# Shaping a nanobody against a cofactor biosynthesis domain

The surface this nanobody covers combines hydrophobic side chains from strands and the C-terminal helix with charged and polar residues nearby. It belongs to a dinitrogenase iron-molybdenum cofactor biosynthesis domain-containing protein from the TACK group. All structures and outcomes here are computed predictions, not laboratory results.

Target sequence: MPIRVAVATDDGKSLYDKLFHSAKFFAIYDILGKSPTKVEMRVNTRRESKSAASVLEILRDCEVLIAKRFDSKLKELVEARGIITVETTKDDVESAVLEVAENISRLSE

Starting nanobody: QLQLVESGGGLVQAGGSMRLSCAASRNIGNFVVGWHRQAPGKQRELVAKIFVRYTNYADSVKGRFTISRDNTKNTVYLQMNSLKVEDTAVYYCAATDLSSGDDYWGQGTQVTVSS

A model of the two together, with the target as the first chain:
């Protein structure tokens, strides 16, 4: 089964440079083995919410969240639910997803 | 930065059950966690791994072993049922950080299955 990943972005190509929950969009990928596939772009309808955790209502199917930075309370909440947060140093959405896919694949050995 | 401590190993008769625990020194939400084993004279092999809600098992243990996670205790378990002499090995807990790719290993716990 593929692993569904959400990446914070304003344009679908570059990593959003601020907190995950305040991005305009989430680029959605499915990872199967080493091969990520872009699924869709989701509009962040919770961008203006006072609660950072409200973004989870539009990301319920996602198991890995990728951004340069996360709000610390949001990070604690999602990790308690078994959702993985990845703080990436990559500037490119596809590069960040590929790095995660490679790291997941190493444990298949 | 991450320490893993296995416990629960020991001697058990064939057909019996045993539960191994892997206690992590901090939150393991960003990690893929698994159990490996090494029998005398053999290479280390993956037994089971858990990542989010996904689990994978070696064919030799499917239906007999179950990996699980308790996020509130930073602990991963391996429930081993219907044990066979062939399951005798040192069992290691291992974790990989998804961000960095760094691997961490425990010291191992001996499981001995007698006939």
């Amino acid at each position: 089964m593929p692993i569904r990943v959400a990446v914070a972005t304003d344009d679908g190509k570059s990593l959003y440079d601020k907190l995950f929950h305040s991005a305009k969009f989430f680029a959605i990928y499915d990872i199967l083995g080493k091969s990520p596939t872009k699924v869709e772009m989701r509009v962040n309808t919770r961008r203006e919410s006072k609660s950072a955790a409200s973004v989870l209502e539009i990301l319920r199917d996602c198991e890995v969240l990728i951004a340069k930075r996360f709000d610390s309370k949001l990070k604690e909440l999602v990790e308690a639910r078994g959702i993985i947060t990845v703080e990436t140093t990559k500037d490119d959405v596809e590069s960040a997803v590929l790095e995660v896919a490679e790291n997941i694949s190493r444990l298949s050995e | 930065q991450l320490q893993l401590v296995e416990s629960g190993g020991g001697l058990v008769q064939a057909g019996g059950s045993m539960r191994l625990s892997c206690a992590a020194s901090r939150n393991i939400g960003n990690f893929v966690v698994g159990w490996h084993r090494q029998a005398p004279g053999k290479q280390r092999e993956l037994v089971a791994k858990i990542f989010v809600r996904y689990t994978n098992y070696a064919d030799s243990v499917k239906g007999r072993f179950t990996i699980s996670r308790d996020n509130t205790k930073n602990t991963v378990y391996l429930q081993m049922n219907s044990l066979k002499v062939e399951d005798t090995a040192v069992y290691y807990c291992a974790a990989t950080d998804l961000s960095s790719g760094d691997d961490y290993w425990g010291q191992g716990t001996q499981v001995t299955v007698s006939s």

Numbering runs sequentially along each chain, without an antibody scheme. Every mutation is made in the binder, on the current lead, meaning the best design so far.

## 1. S99L

Problem: What does leucine do at S99 in CDR3?

Solution: S99L is expected to hurt. Serine only grazes target T85, V86, E87, E99 and N103. The variant has no reliable pose, so the cause is unclear.

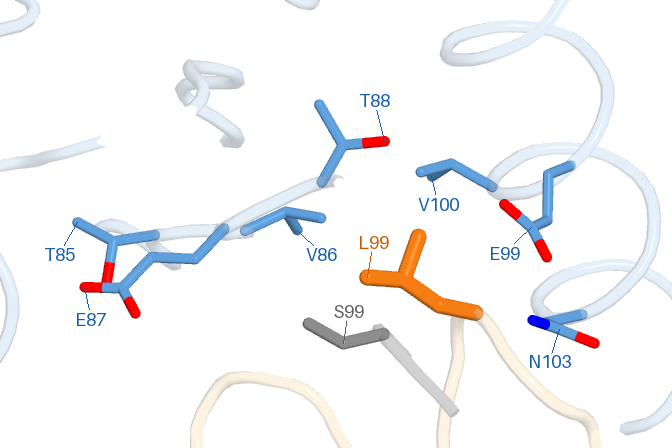
S99L near target V86, E87 and N103, with the old side chain gray, the new one orange and target residues blue. Each close-up shows one of several predicted models, with close polar atoms joined by dashes; the text counts only contacts that most of the models share.

## 2. G101T

Problem: How does threonine compare with G101 in CDR3?

Solution: G101T comes out about level in the prediction and is not kept. Glycine's backbone hydrogen bond to target R106 gives way to light contact with target N103 and R106.

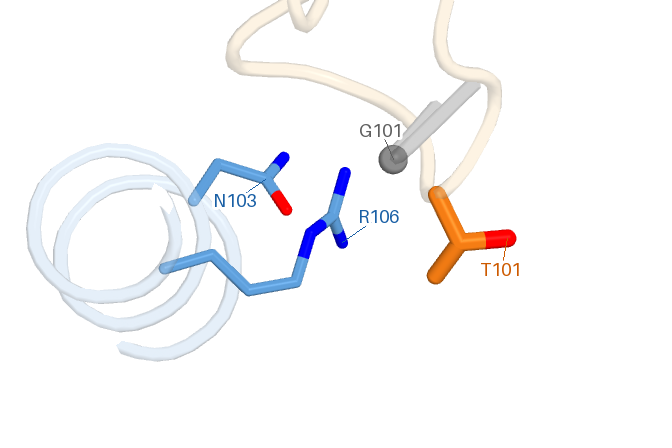
G101T beside target N103 and R106, with the old binder overlaid on the new pose.

## 3. D97P

Problem: What happens with proline at D97 in CDR3?

Solution: D97P is less likely to bind, by the model. Aspartate merely brushes target N103. Proline restricts the backbone and may distort the loop, but no dependable pose confirms this.

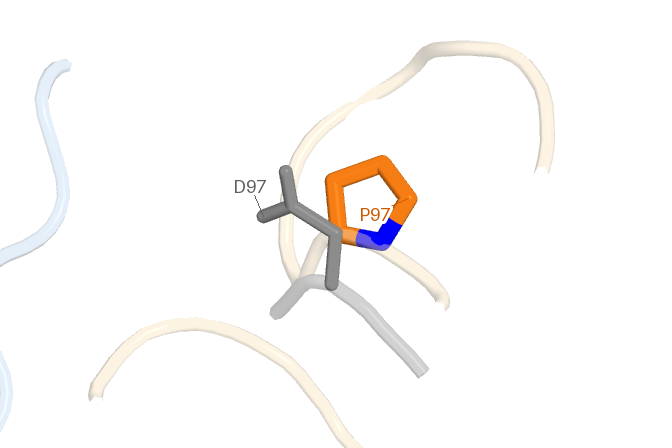
D97P, with no target residue near enough to draw.

## 4. Y54I

Problem: How does isoleucine fare at Y54 in CDR2?

Solution: Y54I comes out behind in the prediction. Tyrosine rests against target M1, I3 and E63, hydrogen bonding to E63 and the target's P2 backbone. Isoleucine lacks both ring and hydroxyl, a plausible cost, although the variant's pose is uncertain.

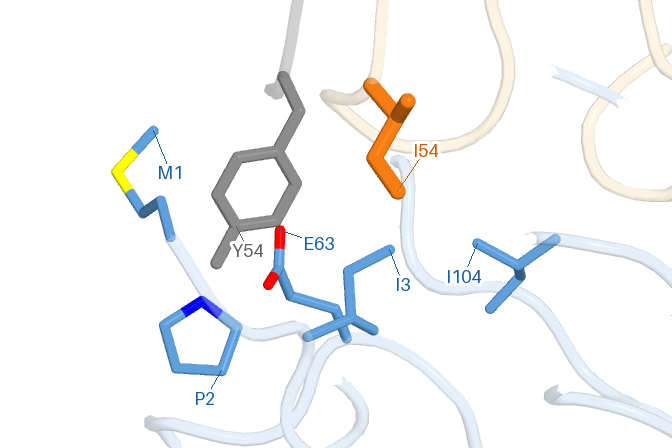
Y54I near target M1, P2, I3 and E63.

## 5. D102W

Problem: What does tryptophan do at D102 in CDR3?

Solution: D102W is expected to hurt. Aspartate scarcely reaches target R106 and the variant cannot be placed reliably, so contacts offer no explanation.

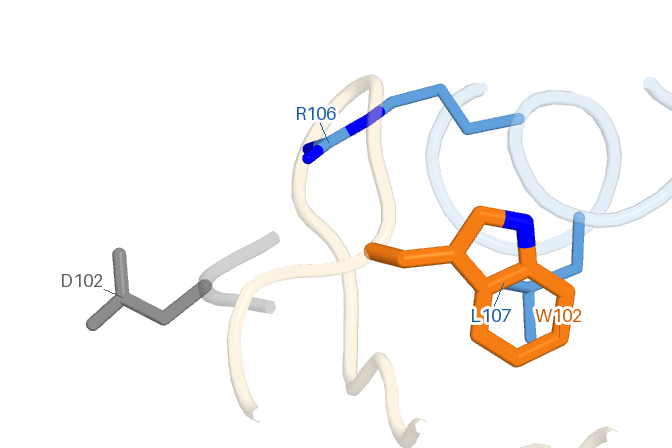
D102W overlaid on the earlier pose, near target R106 and L107.

## 6. T96V

Problem: What follows when valine replaces T96 in CDR3?

Solution: T96V comes out far ahead in the prediction and becomes the current lead. Threonine lies against target L107. Valine keeps that contact and adds target R106, although binder Y54 loses target M1. Exchanging a hydroxyl for a methyl preserves the branched shape and probably spares the cost of burying a polar group against leucine.

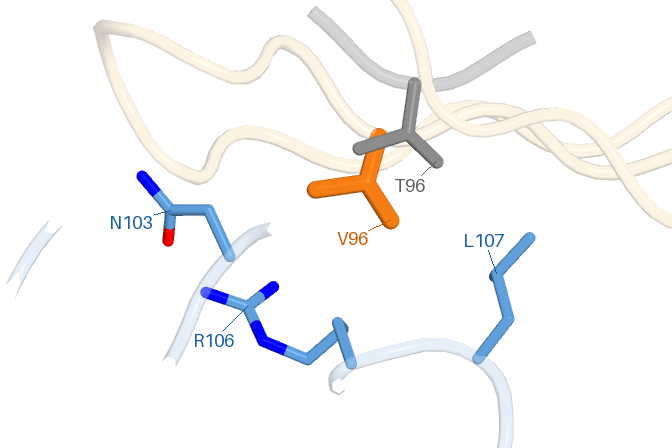
T96V beside target N103, R106 and L107.

## 7. F51L

Problem: How does leucine compare with F51 in CDR2?

Solution: F51L is more likely to bind, by the model, and joins the current lead. Leucine retains phenylalanine's contacts with target I3, I84 and I104 but gives up V64. Binder V52 gains target E63, G82 and I83, while binder Y54 loses a hydrogen bond to E63. The smaller hydrophobic side chain may let the loop settle more snugly.

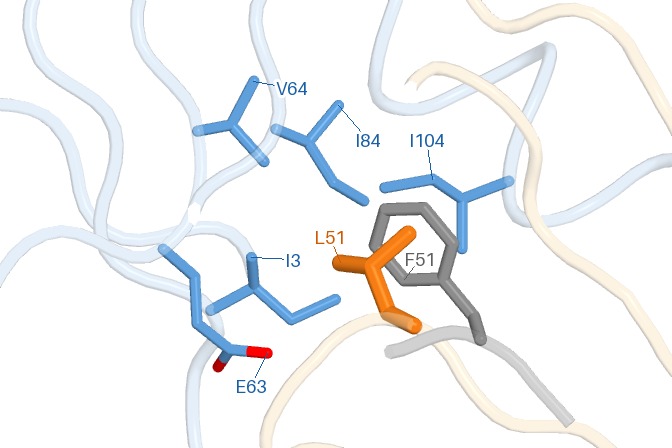
F51L among target I3, V64, I84 and I104.

## 8. G34S

Problem: What does serine do at G34 in CDR1?

Solution: G34S is expected to make little difference and is set aside. Both residues only skim target L107. Binder W105 gains contact with that leucine while binder V32, H36 and K49 lose theirs.

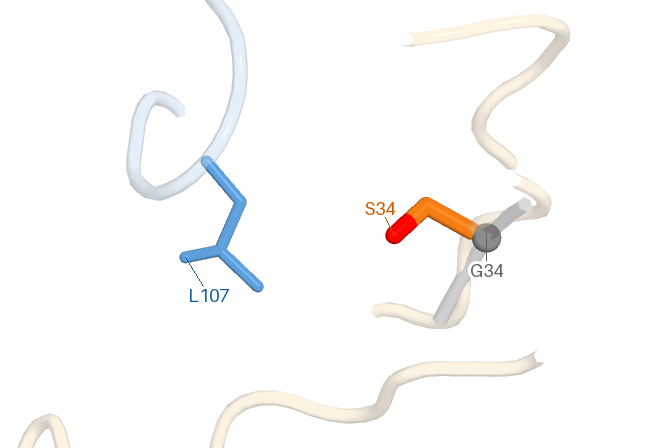
G34S near target L107.

## 9. G101Y

Problem: How does tyrosine fare at G101 in CDR3?

Solution: G101Y is far less likely to bind, by the model. Tyrosine keeps the backbone hydrogen bond to target R106 and adds packing against target E99 and N103. However, binder L51, V96 and L98 lose contact with target I104, N103 and V86, respectively, suggesting that the ring disturbs more valuable packing.

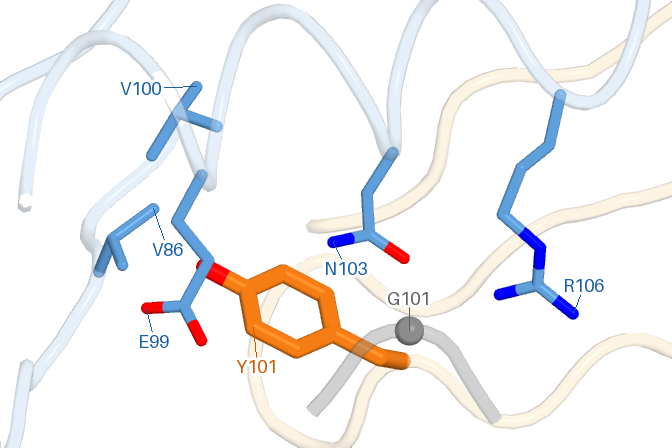
G101Y near target E99, N103 and R106.

## 10. S99R

Problem: What happens with arginine at S99 in CDR3?

Solution: S99R roughly ties in the prediction, so serine stays. In the current lead, serine hydrogen bonds to the target's E87 backbone. Arginine instead touches target V86, which binder L98 loses, and approaches the like-charged target K75. Binder N30 gains target I84, so gains and losses may cancel.

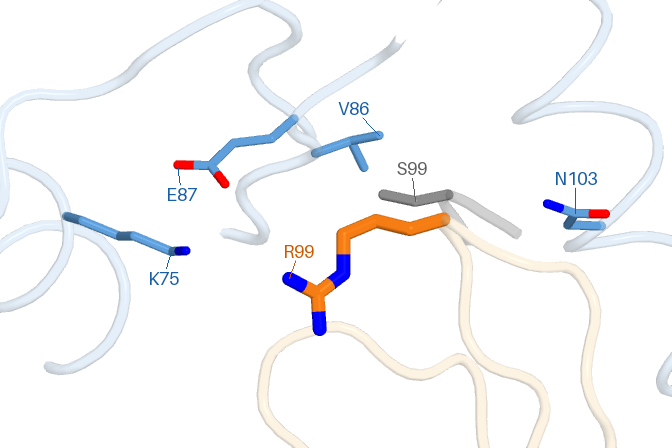
S99R near target K75, V86 and E87.

## 11. G101E

Problem: What does glutamate do at G101 in CDR3?

Solution: G101E is expected to hurt greatly. The backbone hydrogen bond to target R106 survives, but binder V52 loses target I83 and binder S99 loses its bond to target E87. Since threonine is tolerated in the starting design, longer side chains may be the difficulty here.

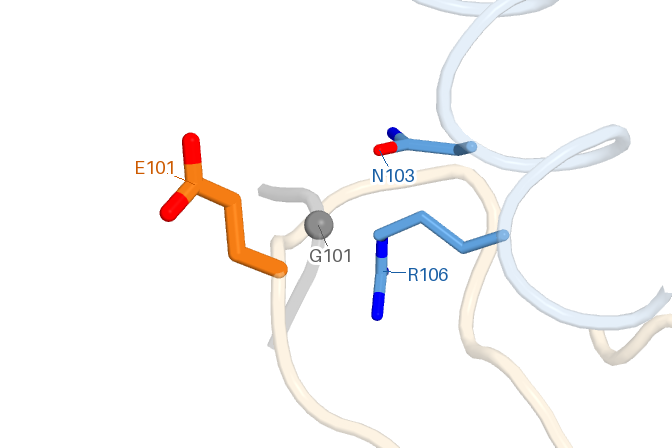
G101E beside target N103 and R106.

## 12. R53E

Problem: What follows from reversing the charge of R53 in CDR2?

Solution: R53E comes out far behind in the prediction. Arginine hydrogen bonds to the target's D61 backbone and holds target E63 through packing and a backbone hydrogen bond. Glutamate loses these and puts negative charge beside E63, probably repelling it. Binder Y54 also loses its backbone bond to E63.

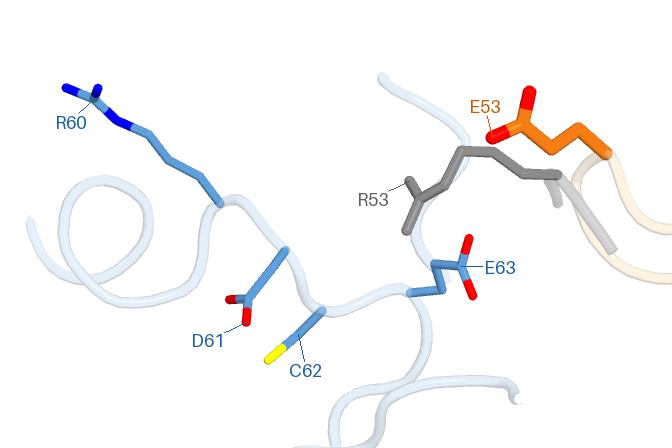
R53E near target D61 and E63.

## 13. R53D

Problem: How does the shorter aspartate fare at R53?

Solution: R53D is much less likely to bind, by the model. Aspartate holds no stable target contact, and binder L51, V52 and Y54 lose contacts with target I3, I83 and E63, respectively. An acid appears ill suited to this acidic target loop.

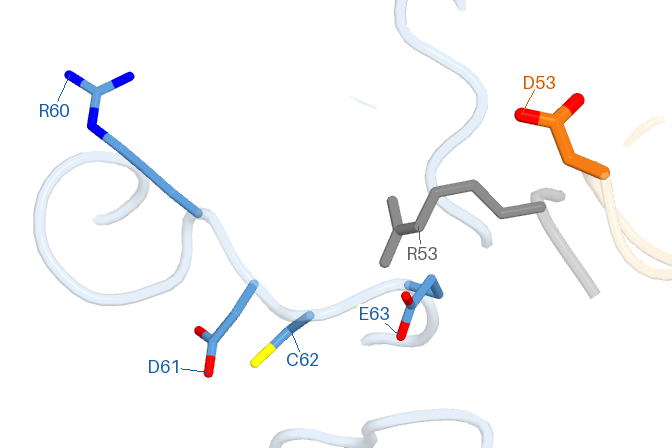
R53D near target R60, D61, C62 and E63.

## 14. K49R

Problem: How does arginine compare with K49 in CDR2?

Solution: K49R is expected to hurt. Both residues touch target L107 and hydrogen bond to the target's I104 backbone, but lysine's hydrogen bond to target S108 becomes simple packing. Binder R53 and S99 also lose hydrogen bonds. With charge unchanged, geometry probably matters.

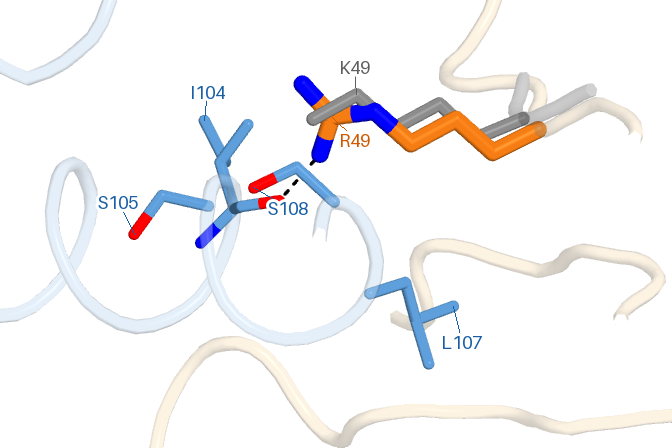
K49R beside target I104, L107 and S108.

## 15. K49W

Problem: What does tryptophan do at K49?

Solution: K49W comes out behind in the prediction. The ring lies against target I3, I104 and L107, but lysine's hydrogen bonds vanish, and binder L51 and L98 lose some packing. Added hydrophobic surface apparently does not repay those losses.

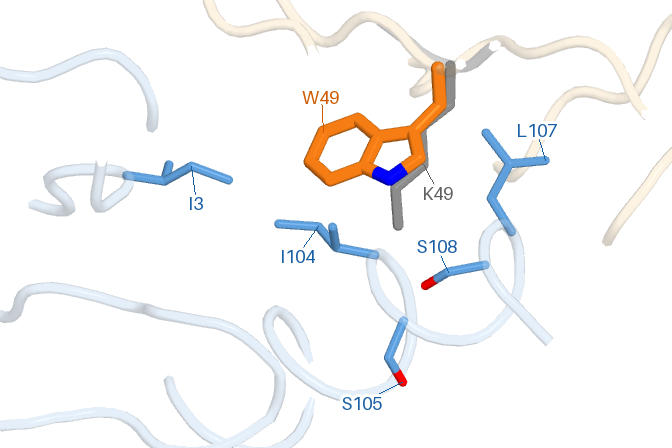
K49W among target I3, I104, L107 and S108.

## 16. D103K

Problem: What follows from reversing the charge of D103 in CDR3?

Solution: D103K is expected to help and enters the current lead. Aspartate forms a salt bridge with target R106. Lysine instead lies along target R106 and L107 and hydrogen bonds to their backbones, while binder H36 gains packing against target S108. Free carbonyls at a helix's C-terminal end suit a positive group, which may outweigh the lost bridge.

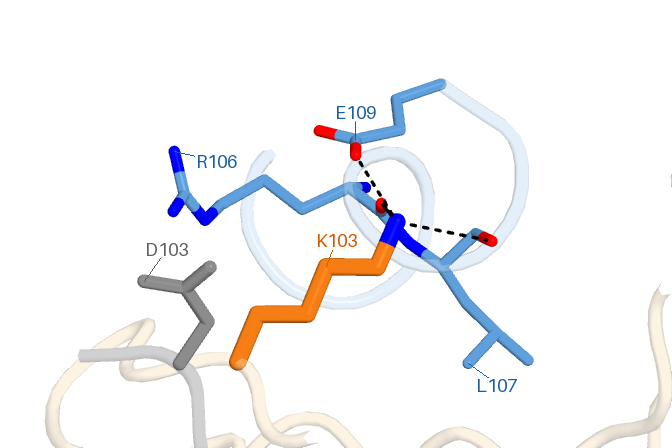
D103K near target R106, L107 and E109.

## 17. R53Y

Problem: What happens with tyrosine at R53 in CDR2?

Solution: R53Y is about as likely to bind, by the model, so arginine stays. Tyrosine gives up the salt bridge to target E63 and the bond to target D61, but keeps the packing and backbone bond with E63 and adds target I83. Positive charge therefore seems optional here.

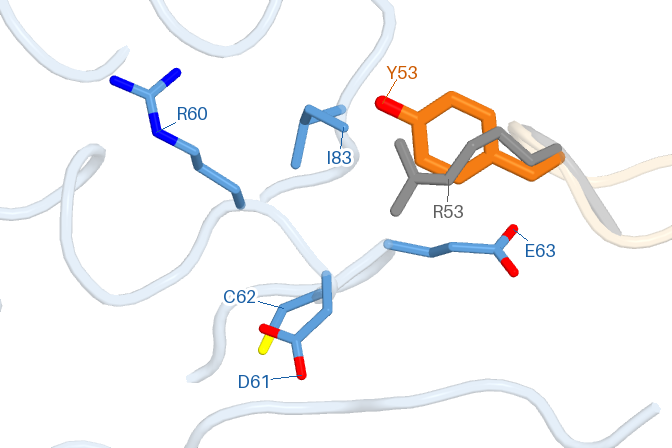
R53Y near target D61, E63 and I83.

## 18. G29K

Problem: What does lysine do at G29 in CDR1?

Solution: G29K comes out about even in the prediction and is not kept. Glycine hardly meets target I84, whereas lysine forms a salt bridge with target E79. Binder V52 loses target I83, which may offset that gain.

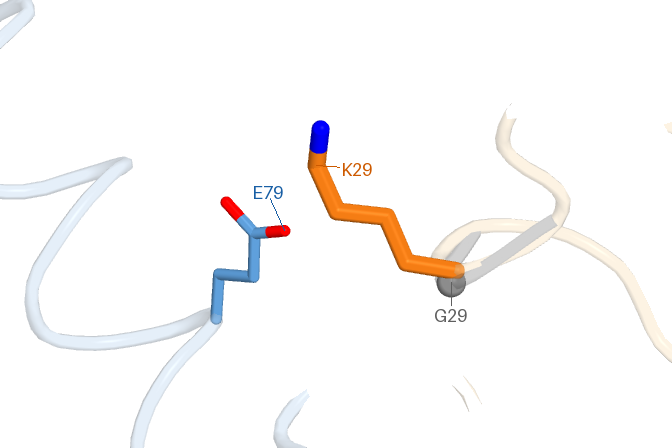
G29K beside target E79.

## What this target wants from a binder

The best design carries T96V, F51L and D103K. It comes out far ahead of the start in the prediction, with a confidently modelled interface.

Final nanobody: QLQLVESGGGLVQAGGSMRLSCAASRNIGNFVVGWHRQAPGKQRELVAKILVRYTNYADSVKGRFTISRDNTKNTVYLQMNSLKVEDTAVYYCAAVDLSSGDKYWGQGTQVTVSS

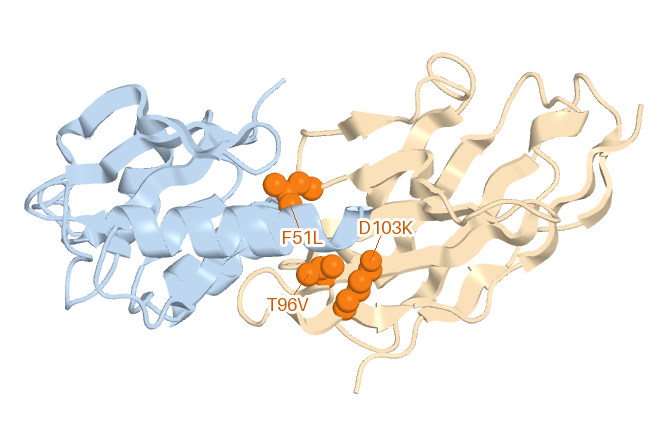
The final complex, with the target pale blue, the binder pale orange and mutated side chains as orange spheres.

The predictions favor a center of aliphatic side chains: binder L51 against target I3, I84 and I104, and binder V96 against target L107. Binder V52 and L98 extend this packing, though neither is varied.

At the end of the target's helix, they favor lysine at binder positions 49 and 103, hydrogen bonding to target S108 and the nearby backbone. Beside target E63, they favor arginine or tyrosine at binder position 53 and tyrosine at 54.

They argue against acids at binder position 53, arginine or tryptophan at 49, and long side chains at 101, where glycine suffices. S99L, D97P and D102W are also disfavored, for less certain reasons. An added contact is best judged together with what its neighbors lose.